Editing a minibinder against a curlin associated repeat-containing protein

The target is a curlin associated repeat-containing protein from Dokdonia sinensis.

Target sequence: MIKIFMMVNMFLICSAVKAQTYIETETDEEQAVDASSSNGSPLSVNQIDLINLGFDLSPNPINQTLVGNKIFLTQIGEGNLLAVATQTNASEINLRQNGNENFANLQYRAKTAYTDIEQNGNRNTVFDLVNRPQLDVSLELQQNGDGLNFQRIGANNLTKSLKFNQGASTPTLIVRSVN

Starting binder sequence: MEINISKDDGRFTINITLTDDDGKEYKVRIVITVKDDGTVEYPVYDENDNENLSMHLKLKYDKDTDTLTLKFDVYDKKTGDRLYLLLELKKKDD

All structures and binding effects described here come from a computer model, and none is measured.

What does T69N + Y84S do to the starting binder? Computed binding stays about level, so the starting design remains the current lead. Binder position 69 has no lasting contact with the target as either residue. The binder's Tyr84 pairs its backbone with target Arg176 and rests against Val178. Serine keeps the pairing, which needs no particular side chain, but gives up Val178. The binder shifts and gains contacts along the same strand, which may offset the loss.

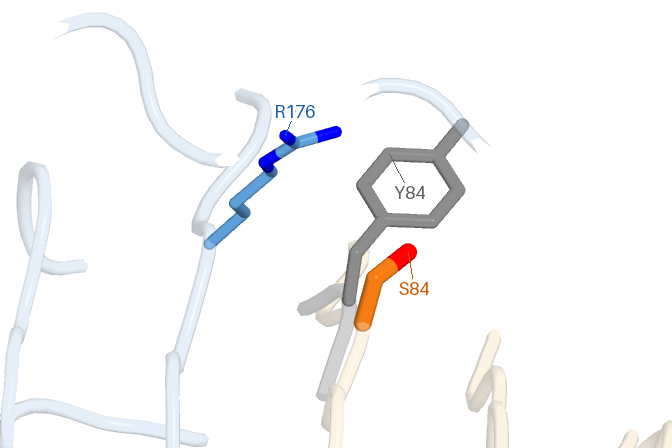
Y84S beside target Arg176, with the old side chain in gray, the new one in orange and target residues in blue. The close-ups each come from a single predicted structure, whose polar contacts are dashed; a bond that most other predictions lack is treated as absent in the text.

How does D21Q + L87H compare? Predicted affinity is lower, and the model cannot place the variant reliably. In the current lead, binder Asp21 hydrogen-bonds to target Asn157, and binder Leu87 lies against target Leu173. Glutamine changes the reach and charge of the first, while histidine puts a polar ring into a hydrophobic contact. Either could be responsible.

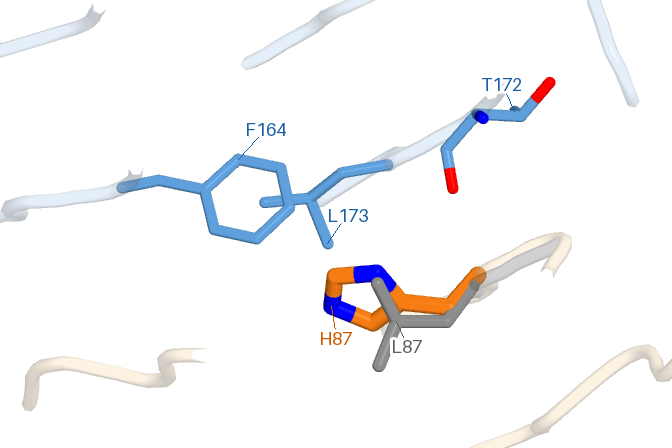
L87H with target Phe164, Thr172 and Leu173.

What happens with I5W + L59K + L83D? Computed binding goes down sharply, and no trustworthy pose emerges. The binder's Ile5 normally meets target Phe164 and Thr170, its Leu83 meets Leu158 and Thr159, and its Leu59 only grazes Gln31. Tryptophan may crowd the first site, and aspartate brings a charge to a nonpolar contact at the second, though the effects cannot be separated.

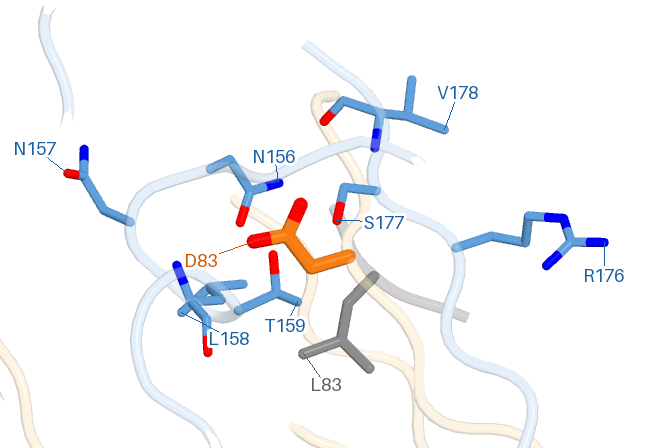
L83D with target Leu158, Thr159 and neighboring residues.

And E25I + L83W? This variant scores far below the current lead, with its placement uncertain. Binder Glu25 only brushes target Phe55 and Leu57, so the better-connected Leu83 is the likelier source of trouble. Tryptophan is hydrophobic too, but its broad, rigid ring may not fit beside target Leu158 and Thr159.

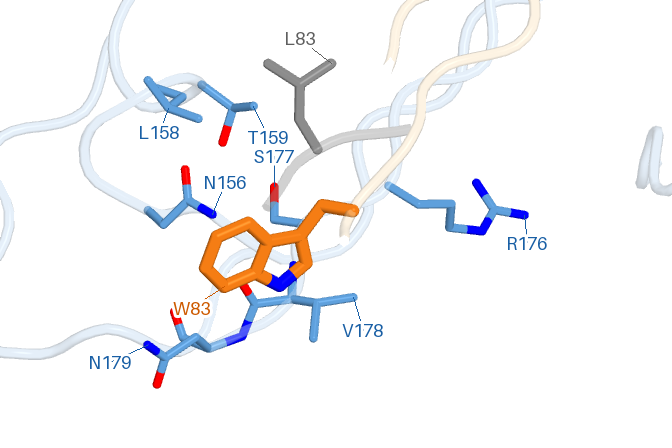
L83W with target Leu158, Thr159 and Ser177.

Where does E25N + L85E land? It brings a large predicted loss and no dependable model of the complex. Binder position 25 has little contact to lose, whereas binder Leu85 sits against target Leu173. Burying a glutamate there would mean stripping water from a charge, a plausible cost.

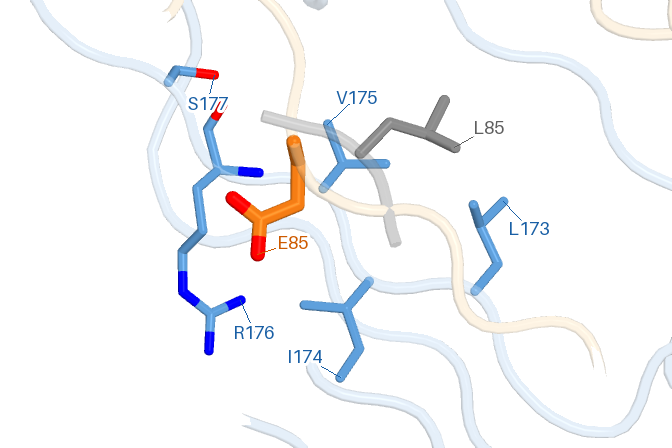
L85E with target Leu173, Ile174 and Val175.

What is the effect of K27R + Y42F + E88Q? The modelled interaction gets weaker, and the pose becomes unreliable. Binder Lys27 and Tyr42 hardly engage the target at this stage. Binder Glu88 does more, contacting target Tyr22 and bonding to Thr172 through both backbone and side chain. Glutamine has a similar shape, so the lost charge may matter, but the contacts do not settle the cause.

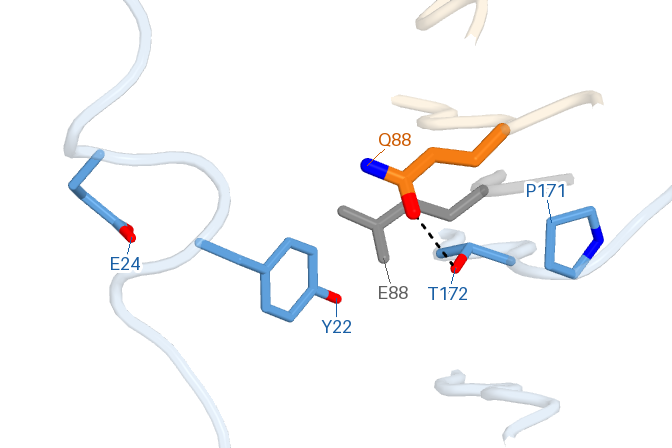
E88Q with target Tyr22, Glu24, Pro171 and Thr172.

How does the binder respond to E47Q + L89Q? Predicted affinity is much lower, and the model finds no convincing arrangement. Binder Glu47 has no regular partner in the starting design, while binder Leu89 leans on target Thr170. A polar amide may be a poor substitute for leucine in that packing role.

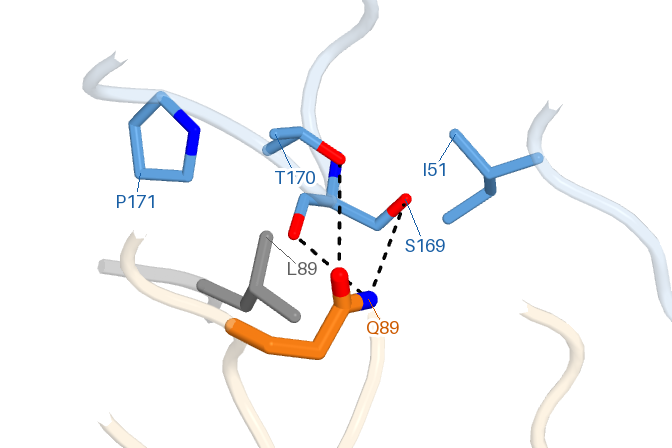
L89Q with target Ile51, Ser169, Thr170 and Pro171.

What comes of N48S + L59Y + V74I? Computed binding goes up by a large margin, and the variant becomes the current lead, carrying all these edits forward. Where binder Leu59 only grazed target Gln31, Tyr59 lies against Ile23, Glu24 and Thr25 and pairs its backbone with Glu24 and Glu26. The pose shifts, and binder Leu85 gains contact with target Val175. Binder position 48 stays clear of the target, and position 74 still only skims Leu158. Tyrosine's broad ring may help seat the neighboring strands together, but no variant tests it alone.

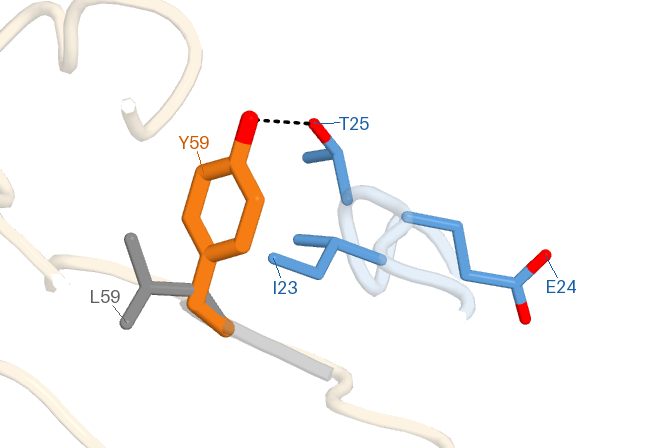
L59Y with target Ile23, Glu24 and Thr25.

What about Y42K + Y75Q + L83Q? The result is a large predicted loss. In the current lead, binder Tyr42 hydrogen-bonds to the backbone of target Ile23, and lysine drops that bond. Binder position 75 makes no consistent contact either way. Binder Gln83 keeps Leu158 and Thr159, reaches Ser177 and adds a hydrogen bond to Asn156, while binder Asp81 slips off Leu158. The new bond may not repay the cost of burying a polar group.

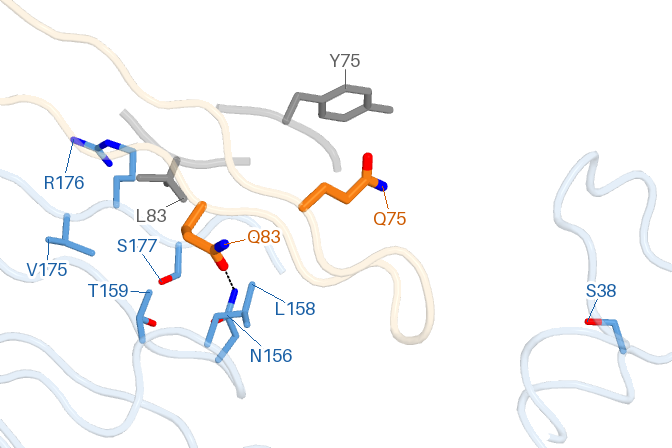
L83Q and Y75Q with target Ser38, Asn156, Leu158, Thr159 and Ser177.

How does E47D + Y84S fare? The modelled interaction gets much weaker. Binder Glu47 now hydrogen-bonds to target Thr21, and the shorter aspartate loses that contact. Binder Ser84 again keeps its backbone pairing with Arg176 and leaves Val178. Since Y84S was tolerated earlier, suspicion falls on E47D, although the tyrosine could matter more in this lead.

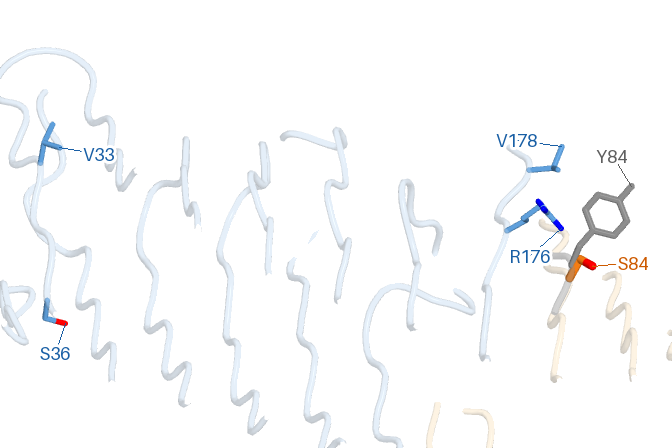
Y84S with target Val33, Ser36, Arg176 and Val178.

What does S48V + E51R + E88D change? Computed binding goes down. Binder position 48 remains out of contact, and position 51 stays at the fringe of target Gln20. Binder Asp88 preserves the backbone pairing with Thr172 but loses glutamate's side-chain hydrogen bond, and binder Leu86 comes away from Ile174. Aspartate has the same charge, so reach may be what it lacks.

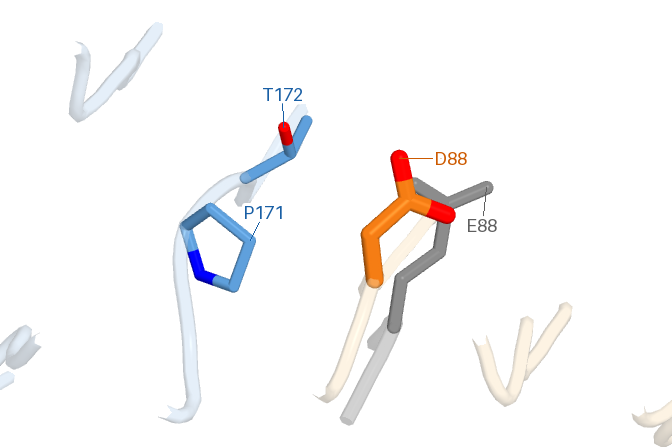
E88D with target Pro171 and Thr172.

What follows from E25I + K90L? There is a predicted gain, and both edits pass into the current lead. Binder Leu90 keeps lysine's backbone pairing with target Ser169 and its packing against Pro171, a nonpolar ring that suits leucine, but no longer packs against Ser169. Binder Ile25 only just reaches target Asp56. As the pose shifts, binder Met1 and Thr19 form hydrogen bonds to Asp56 and Thr17 settles against it. Removing a negative charge near that aspartate may help, though neither edit can be credited separately.

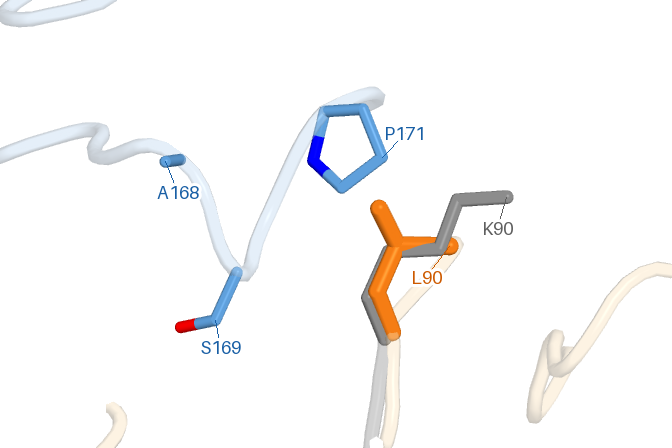
K90L with target Ala168, Ser169 and Pro171.

How does Y61F + Y84F + E88G turn out? It scores far below the current lead and cannot be positioned with confidence. Binder Tyr61 has no stable target contact. Binder Tyr84 lies against Arg176 and Val178, and phenylalanine removes only its hydroxyl. Glycine is a more drastic change, deleting the binder side chain that bonds to Thr172 and probably loosening the strand.

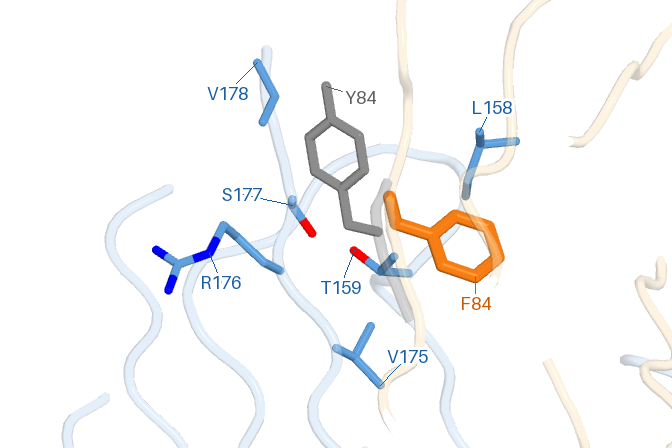
Y84F with target Val175, Arg176, Ser177 and Val178.

What does the model make of T19V + K24D + E88G? Predicted affinity is far lower. Binder Thr19 hydrogen-bonds to target Asp56 and touches Ser58, while valine, similar in shape but without the hydroxyl, keeps neither contact. Binder Gly88 retains only the backbone pairing with Thr172, and position 24 has no steady partner before or after. Binder Met1 and Thr17 also leave Asp56, and new packing against target Leu57 and Leu158 apparently fails to compensate.

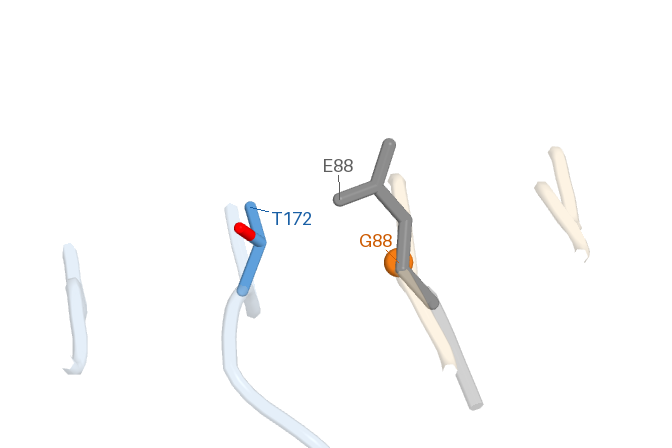
E88G with target Thr172.

And Y84F + E88G on their own? Computed binding again goes down steeply, with no reliable pose, so the earlier loss does not require Y61F. Every variant that replaces binder Glu88 shows a predicted loss, which points toward its hold on target Thr172. A contribution from the missing Tyr84 hydroxyl remains possible.

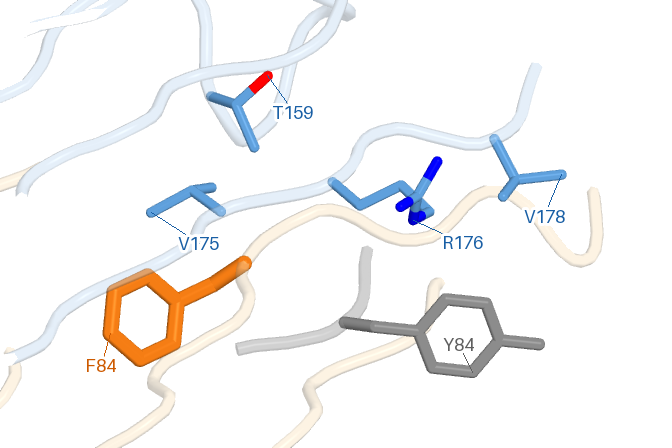
Y84F with target Thr159, Val175, Arg176 and Val178.

What results from I3V + N50D + L85V? The modelled interaction becomes considerably weaker. Binder Val3 still pairs with target Lys163 and touches Phe164, but no longer reaches Leu173 as isoleucine did. Binder Val85 keeps Val175, and position 50 stays uninvolved. The shifted binder also loses its contacts from Met1, Thr17 and Thr19 to target Asp56. Smaller side chains may leave this hydrophobic patch underfilled.

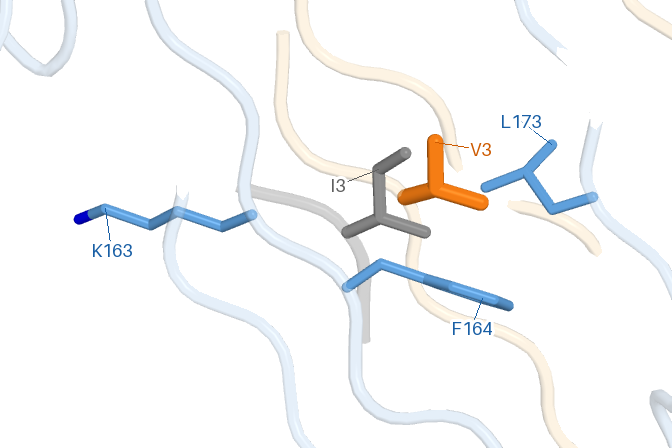
I3V with target Lys163, Phe164 and Leu173.

How does K7L + L86F + L87N perform? It gives a large predicted loss, and the binder's placement is in doubt. In the current lead, binder Lys7 rests on target Ser169, Leu86 pairs with and packs against Ile174, and Leu87 meets Leu173. Asparagine, like histidine before it, makes position 87 more polar, though the other edits may share the blame.

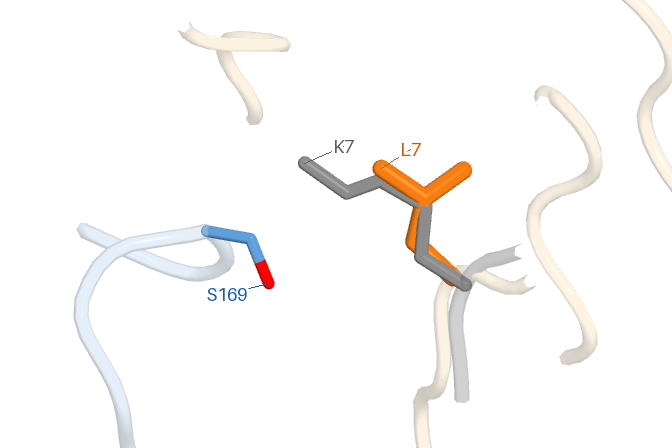
K7L with target Ser169.

The best design overall carries E25I + N48S + L59Y + V74I + K90L. It scores far above the starting binder, and its interface is predicted with confidence.

Final binder sequence: MEINISKDDGRFTINITLTDDDGKIYKVRIVITVKDDGTVEYPVYDESDNENLSMHLKYKYDKDTDTLTLKFDIYDKKTGDRLYLLLELLKKDD

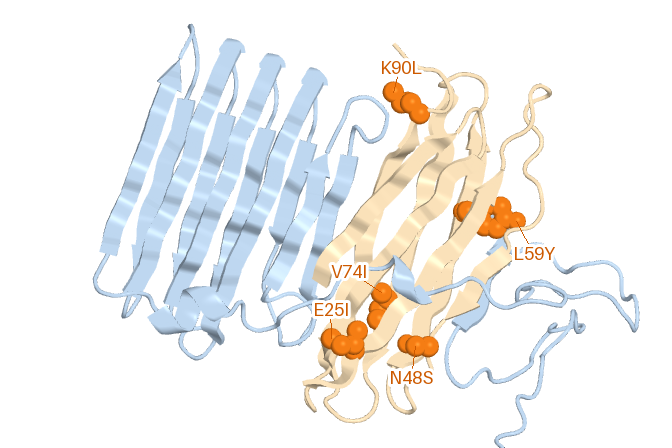
The final complex, with the target in pale blue, the binder in pale orange and side chains that differ from the start as orange spheres.

So what does this target want? The predictions favor a binder that pairs backbone to backbone with its strands: binder Met1 and Ile3 with target Ser161 and Lys163, binder positions 82 to 90 with target Ser169 to Val178, and binder Met55 to Tyr59 with target Gln20 to Glu26. They favor medium-sized aliphatic side chains at binder positions 3, 5, 83, 85, 87 and 89, covering target Leu158, Phe164, Thr170, Leu173 and Val175. The best design also offers Tyr59 to target Ile23 through Thr25, and Leu90 to Pro171.

Among polar contacts, the predictions favor keeping binder Glu88 for target Thr172, Glu47 for Thr21 and Thr19 for Asp56. They argue against charged, polar, oversized or undersized replacements in the hydrophobic patch, and against shortening those glutamates or removing that threonine's hydroxyl. Because every variant combines edits, each preference for a single position remains an inference.